The target is UPF0250 protein RI539_04200 from Spiribacter sp., shown here as a sequence that may be only one domain of it: MDQLNAHESGLTFPCDYPVKAMGRDNGELAETVWAIVTRHAPETPAHQLRTNQSSQGRYLSVTVTISAQSRDQLDAIYADLQSHQAVLATL
The binder is a 94-residue minibinder, and its starting sequence is: SNNEIFLTEDNVIIFFDGGVPFRISVSPAALERKSDDAYDQTISALNKIIESLKKKLEKLKEKEGYDKEEYKELEDNLLDSEDIRENVEDMFKQ

Predicted structure:
Amino acid sequence: MDQLNAHESGLTFPCDYPVKAMGRDNGELAETVWAIVTRHAPETPAHQLRTNQSSQGRYLSVTVTISAQSRDQLDAIYADLQSHQAVLATL
Amino acid sequence: SNNEIFLTEDNVIIFFDGGVPFRISVSPAALERKSDDAYDQTISALNKIIESLKKKLEKLKEKEGYDKEEYKELEDNLLDSEDIRENVEDMFKQ
């Protein structure tokens, strides 16, 4: 059960929120994460996409900082990320 | 090969089976409210997995005629787990 507690939050919307996902570096992970995130936050500027590769190069972390408008928006983004086969972790 | 499940309030960590190392999922609520706790729990689980793999490798090598393919699989899992831990640590720095 992955339901979030939408009634208790320390976030005040709108806020800048760094959406983070990790997966194997297959050359397409950043584009995949970007597409999922911008489907829900289409105004996000391209420069908010950041990537970081581990020292052994097996995994890539992708951060997209959005202006989150609501908890429901964040919940939808994370549900889509977590359901995608290429995404092994979200934070 | 076995799944090991470490449960937190907001996520499930599945120890990898057959080449899929595990899944880490942390809810936005956990990140905002208890992000240090979520980080600590994730790193602690990864450390336990890494330590368990190291112990399994040591025990396997002590056996006469140990299965080298089993050893290589465990060694690959250890390397993946260590790389995942580093990536998680880097995500929290950003």
Everything below, structures and effects alike, is computed by a structure prediction model rather than measured, and real binding may differ.

The first mutant is made from the starting design, which serves as the template until a better design replaces it. The paired substitutions Asn87→Gln and Asp90→Glu are predicted to render the binder neither more nor less potent at binding the target, so the template stays. Both sit on the binder's third helix. Asn87 packs on target Met22, and its side chain hydrogen-bonds to the backbone of target Tyr59. Gln87 keeps Met22, adds Ser54 and bonds to Ser61 instead. Asp90 has only a marginal contact with target Asn52, and Glu90 has none that lasts. One polar contact probably stands in for another.

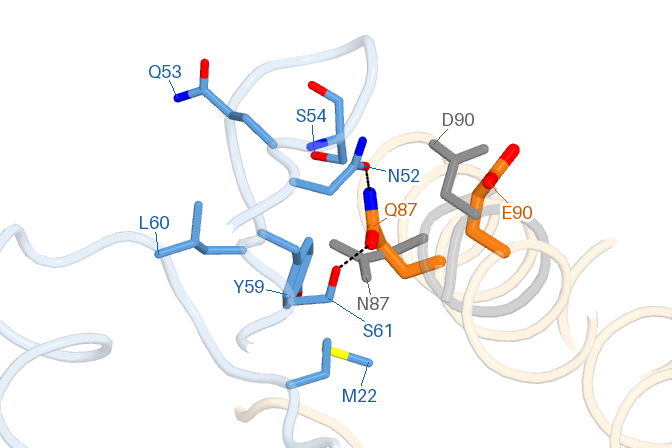
Close-up of Asn87→Gln and Asp90→Glu, with old side chains gray, new ones orange and target residues blue, including Met22, Ser54, Tyr59 and Ser61. Only one of the repeated predictions is pictured each time, with dashes for its possible hydrogen bonds; the description keeps to bonds found in a majority of the models.

The next mutant combines Leu31→Ile on the binder's first helix with Glu86→Met on its third. This variant's predicted binding to the target underperforms the template, which is kept. Leu31 packs on target Tyr17 and Leu91, while Glu86 hydrogen-bonds to target Ser55 through both its side chain and its backbone. The model finds no reliable placement for the mutant, so its new contacts can't be read. Methionine can't replace glutamate's charged hydrogen bonding, which may contribute, but the two substitutions aren't separated.

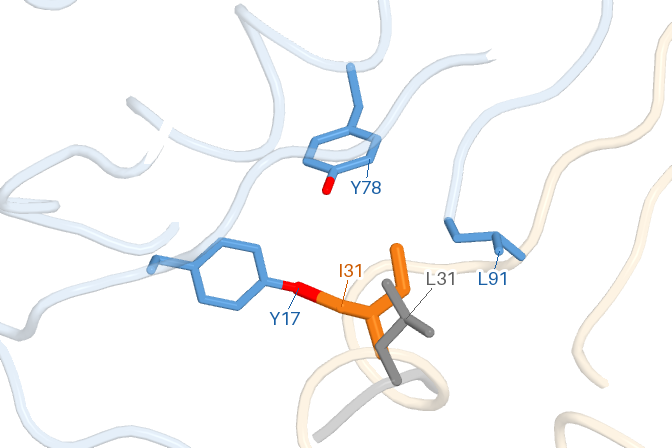
Close-up of Leu31→Ile, with target residues Tyr17, Tyr78 and Leu91.

Arg23→Lys changes a residue on the binder's third strand. One would expect this variant, compared with the template, to bind the target just as tightly, and the template is unchanged. Arg23 only grazes target residues from Gln82 to Leu88, and the lysine version has no dependable pose to compare. Since lysine keeps the positive charge and the original contacts are slight, a small effect is plausible.

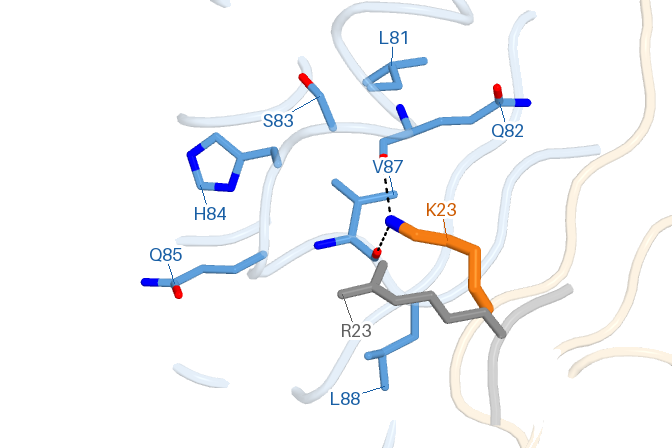
Close-up of Arg23→Lys, with target residues Gln82, His84, Gln85, Val87 and Leu88.

Glu32→Tyr, on the first helix, is paired with Asp83→Lys, on the third. After these substitutions, the binder is predicted to show a loss in affinity relative to the template, which stays in place. Glu32 hydrogen-bonds to target Ser9 and packs on Leu11. Asp83 hydrogen-bonds to target Ser54 and to the backbone of Arg58, and packs on Gln56 and Tyr59. The mutant's interface isn't predicted clearly. Putting a positive lysine near target Arg58 probably hurts, though Tyr32 could share the blame.

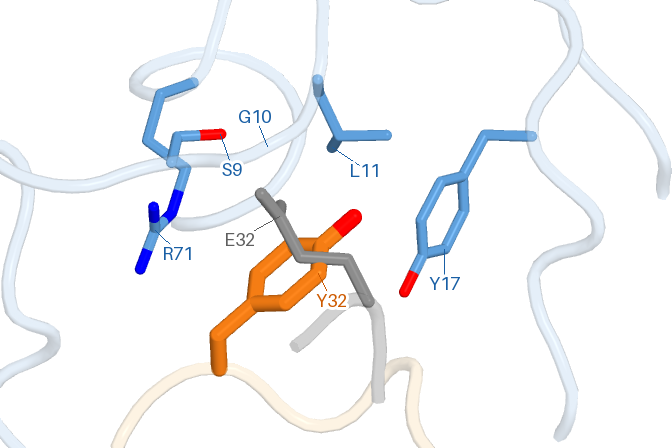
Close-up of Glu32→Tyr, with the variant laid onto the earlier design's pose, and target residues Ser9, Gly10, Leu11, Tyr17 and Arg71.

Pro28→Met and Met91→Ser come together in the next mutant. They are predicted to render the binder less potent at binding the target, and the template carries on. Pro28, on the first helix, packs on target Tyr78. Met91, near the end of the third helix, packs on target Lys20, Ala21, Met22, Ser61 and Leu91, and its backbone hydrogen-bonds to Lys20. No trustworthy pose shows what replaces these contacts. Serine is much smaller and more polar than methionine, so lost packing at position 91 is a likely factor, but the pair hides each share.

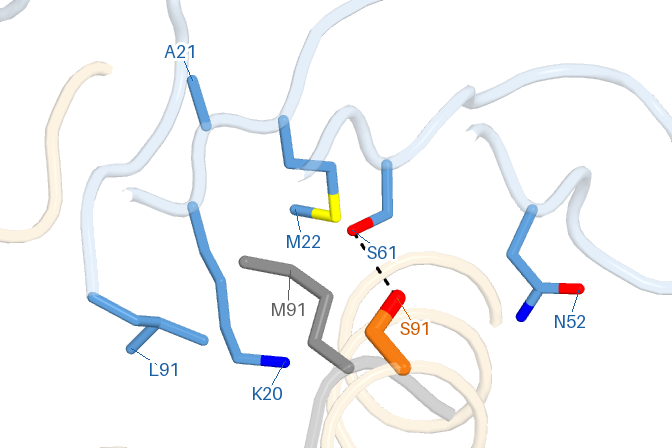
Close-up of Met91→Ser, with target residues Lys20, Ala21, Met22, Asn52, Ser61 and Leu91.

Asp80→Phe and Phe92→Leu both alter the third helix. The variant's predicted binding to the target parallels that of the template, which is retained. Asp80 forms salt bridges with target Arg24 and Arg58; Phe80 gives them up and packs on Tyr59 and Leu88. Phe92 packs on target Leu91, whereas Leu92 holds no steady contact. The binder also shifts in its pose, so contacts change elsewhere too. New nonpolar packing by Phe80 may offset the lost charge pairing.

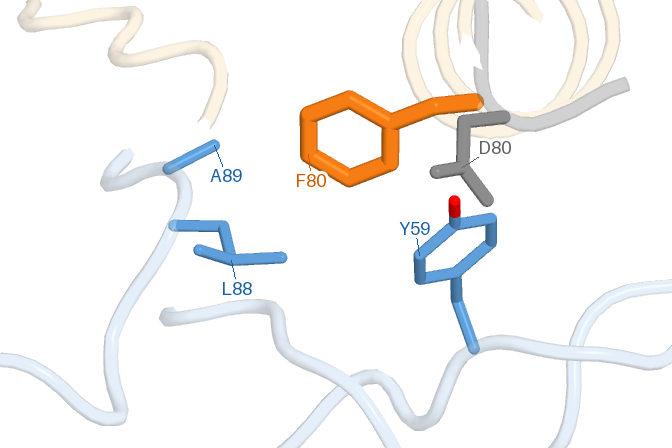
Close-up of Asp80→Phe, with the old binder laid onto the new pose, and target residues Tyr59, Leu88 and Ala89.

Another mutant pairs Pro21→Ser, on the third strand, with Pro28→Tyr, on the first helix. One would expect this variant, compared with the template, to bind the target more weakly, so neither substitution is kept. Pro21 has no steady target contact, while Pro28 packs on target Tyr78. The new pose is too uncertain to show where Tyr28 goes. Its bulk may be hard to accommodate, but Ser21 can't be ruled out as a cause.

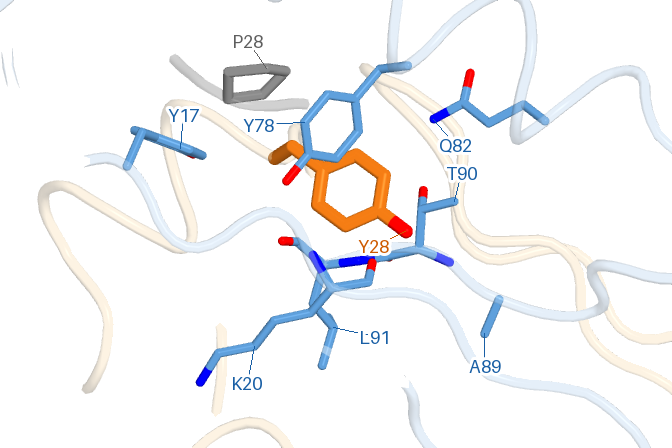
Close-up of Pro28→Tyr, with the variant laid onto the earlier design's pose, and target residues Tyr17, Tyr78, Gln82 and Leu91.

Ala29→Asp is a single substitution on the first helix. After it, the binder is predicted to show a gain in affinity over the template, and this mutant becomes the new template. Ala29 makes only glancing contact with target Arg71. Asp29 forms a salt bridge with it, while binder Ser25 loses its packing on target Gln82. The new pairing of opposite charges is the likely reason for the gain.

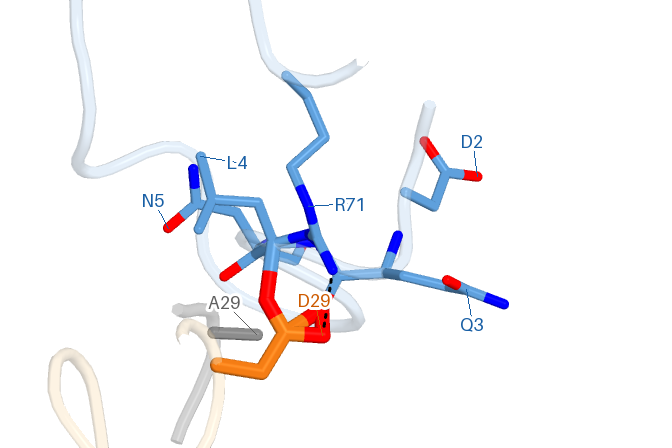
Close-up of Ala29→Asp, with target residues Asp2, Gln3, Leu4, Asn5 and Arg71.

Asn87→Leu returns to the middle of the third helix. It is predicted to render the binder more potent at binding the target, and it is carried forward. In the current template, Asn87 packs only on target Met22. Leu87 packs on Met22, Asn52, Ser54, Tyr59, Leu60 and Ser61. A nonpolar side chain probably suits this largely buried contact better than a polar one, which fits with Gln87 bringing no gain earlier.

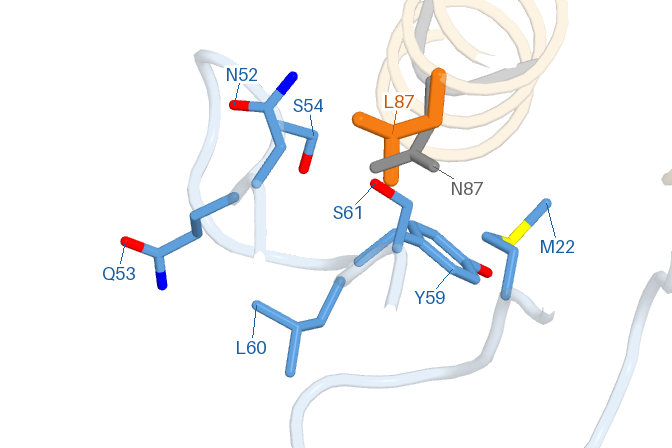
Close-up of Asn87→Leu, with target residues Met22, Asn52, Ser54, Tyr59, Leu60 and Ser61.

Glu32→Gly and Val88→Ile are tried together. The variant's predicted binding to the target parallels that of the template, which stays as it is. Glu32 now packs on target Gly10 and Leu11; Gly32, lacking a side chain, only skims Leu11. On the third helix, Ile88 packs on target Met22, which Val88 hardly reaches. The salt bridge from Asp29 to Arg71 also disappears. The extra packing may balance these losses, but the pair leaves that open.

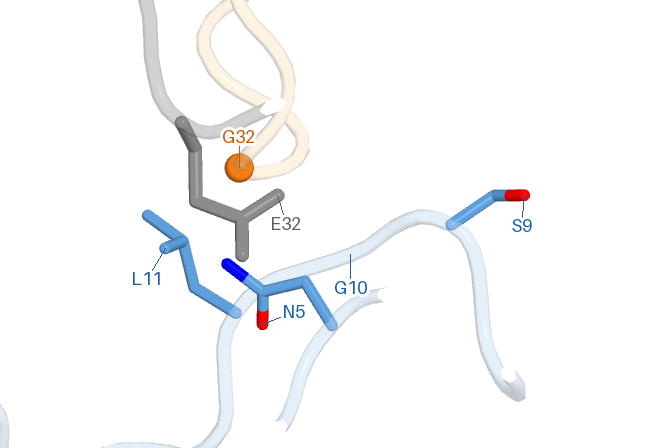
Close-up of Glu32→Gly, with target residues Asn5, Ser9, Gly10 and Leu11.

Leu31→Met and Glu32→Gln are neighbors on the first helix. One would expect this variant, compared with the template, to bind the target more tightly, and both substitutions are kept. Leu31 packs on target Leu91, while Met31 has only light contact with Tyr17 and Leu91. Gln32 keeps the packing on Leu11 but loses that on Gly10. The contacts become no richer, so they don't explain the gain, nor show which substitution matters.

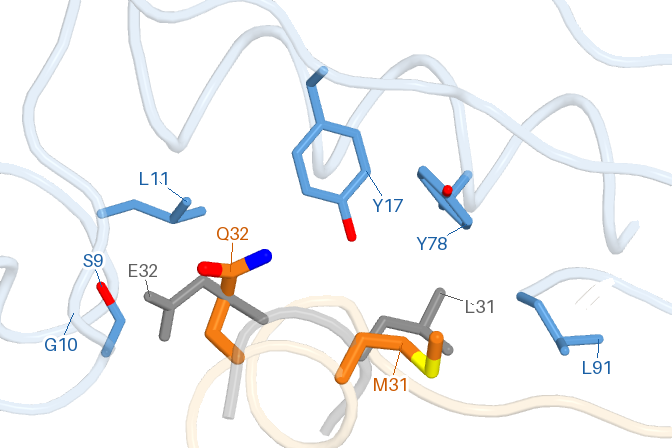
Close-up of Glu32→Gln and Leu31→Met, with target residues Gly10, Leu11, Tyr17 and Leu91.

Phe92→Gln is tested alone near the binder's C-terminus. After it, the binder is predicted to show a loss in affinity relative to the template, which remains. Phe92 packs on target Leu91; Gln92 has no steady contact. Binder Tyr39 picks up contacts with target Lys20 and Leu91, but other packing nearby is lost. Polar glutamine is probably a poor partner for nonpolar Leu91.

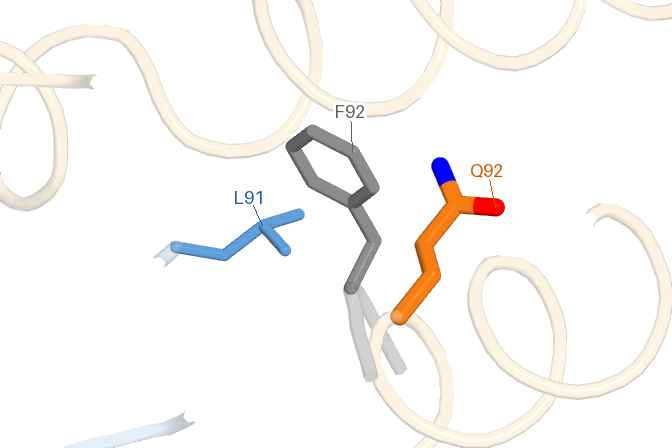
Close-up of Phe92→Gln, with target residue Leu91.

Asp10→Ala, in a binder loop, is combined with Pro28→Ile on the first helix. Together they are predicted to render the binder more potent at binding the target, and both enter the template. Position 10 has no steady target contact before or after. Pro28 packs on target Tyr17 and Tyr78, and Ile28 keeps both while adding Arg71 and Leu74. This wider nonpolar packing is a plausible source of the gain, though Ala10 may contribute indirectly.

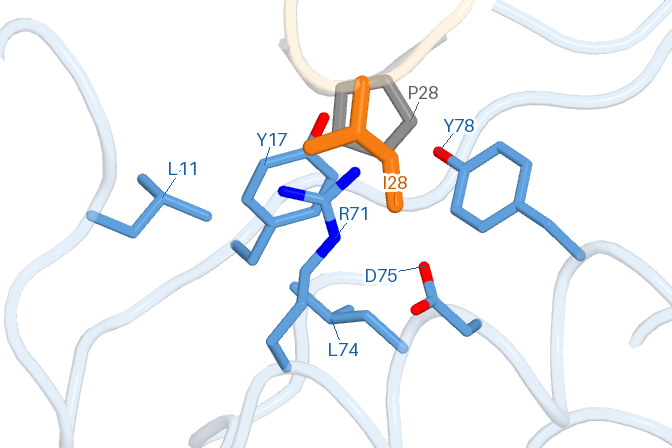
Close-up of Pro28→Ile, with target residues Tyr17, Arg71, Leu74 and Tyr78.

Met91→Arg and Phe92→Arg place two positive charges at the end of the third helix. The variant's predicted binding to the target falls far short of the template's, so the template is unchanged. Arg91 packs on target Lys20 and Leu91 and hydrogen-bonds to the backbone of Pro18 and Leu91, but loses Met91's packing on Ala21, Met22 and Ser61. Arg92 has no steady contact. Charge in a nonpolar patch, close to positive Lys20, is the likely problem.

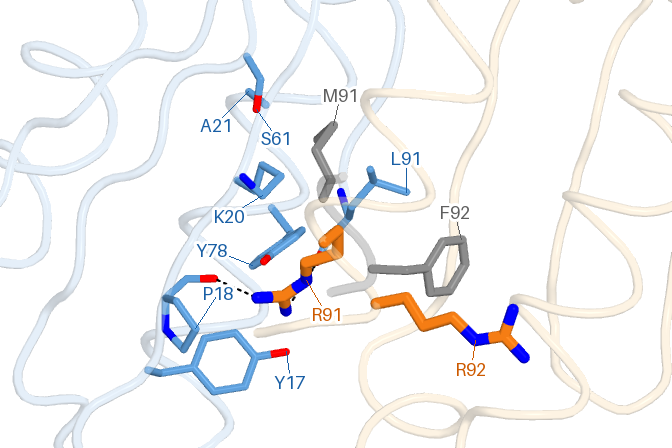
Close-up of Met91→Arg and Phe92→Arg, with target residues Pro18, Lys20, Ala21, Ser61 and Leu91.

Val26→Leu adds a little bulk on the third strand. One would expect this variant, compared with the template, to bind the target far more weakly, and valine stays. Both side chains pack on target Leu91, and both residues keep the backbone-to-backbone hydrogen bond with Thr90. The listed contacts therefore don't explain so large a loss.

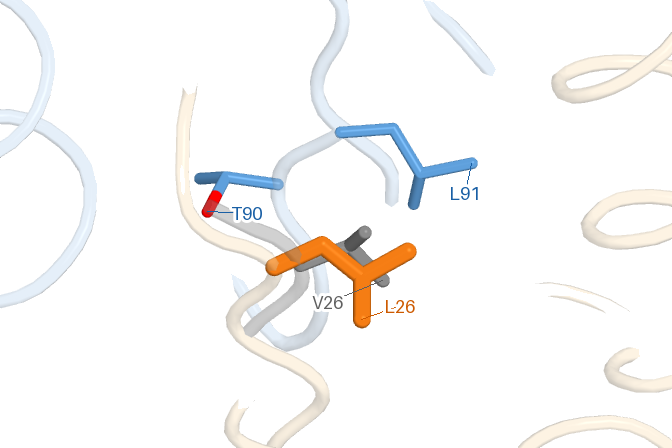
Close-up of Val26→Leu, with target residues Thr90 and Leu91.

Phe92→Tyr keeps the aromatic ring and adds a hydroxyl group. After this substitution, the binder is predicted to show a loss in affinity relative to the template, which stays in place. Both Phe92 and Tyr92 pack on target Leu91, so the contact itself survives. The added polarity beside a nonpolar leucine may be what costs affinity.

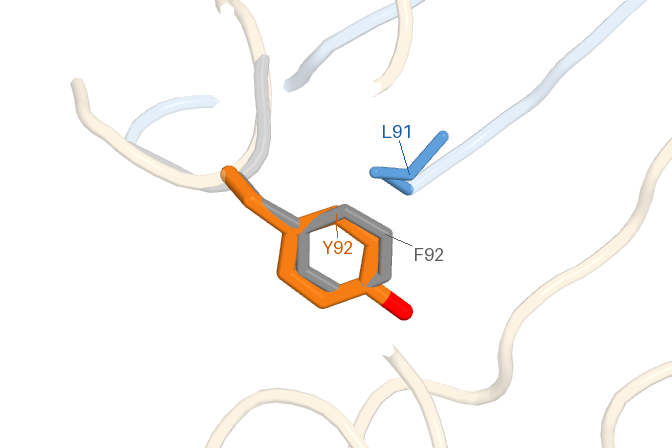
Close-up of Phe92→Tyr, with target residue Leu91.

The overall best design is the template as it now stands, carrying Asp10→Ala, Pro28→Ile, Ala29→Asp, Leu31→Met, Glu32→Gln and Asn87→Leu. It is predicted to bind far better than the starting design, and its sequence is: SNNEIFLTEANVIIFFDGGVPFRISVSIDAMQRKSDDAYDQTISALNKIIESLKKKLEKLKEKEGYDKEEYKELEDNLLDSEDIRELVEDMFKQ

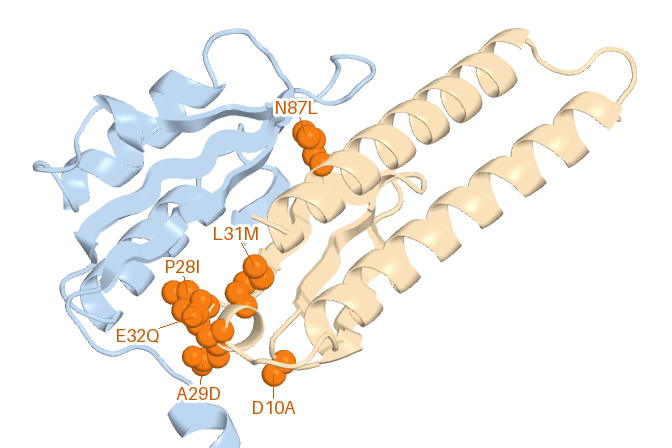
The whole final complex, with the target pale blue, the binder pale orange and the side chains that differ from the start as orange spheres.

The predictions favor a binder that meets this target with one strand and two helices. On the strand, binder Ile24 and Val26 pair with the backbone of target Leu88 and Thr90. Valine is the safer choice at position 26, since even leucine is predicted to cost a great deal.

On the first helix, position 29 favors a negative side chain to pair with target Arg71. Position 28 seems to want a mid-sized nonpolar residue such as isoleucine, near target Tyr17, Leu74 and Tyr78; mutants with methionine or tyrosine there do worse, but each carries a second substitution. Methionine at 31 and glutamine at 32 do well as a pair, without showing which one helps.

On the third helix, position 87 favors leucine, which reaches from target Met22 to Leu60. Positions 91 and 92 favor methionine and phenylalanine against the nonpolar patch around target Leu91. Polar or charged replacements there are best avoided: glutamine and tyrosine each weaken predicted binding at 92 on their own, while the evidence at 91 comes only from paired substitutions. Asp80, Asp83 and Glu86 supply negative charge and hydrogen bonds near target Arg24, Arg58, Ser54 and Ser55. Keeping them looks prudent, though Phe80 is tolerated alongside Leu92, and the mutants that change 83 or 86 also change the first helix.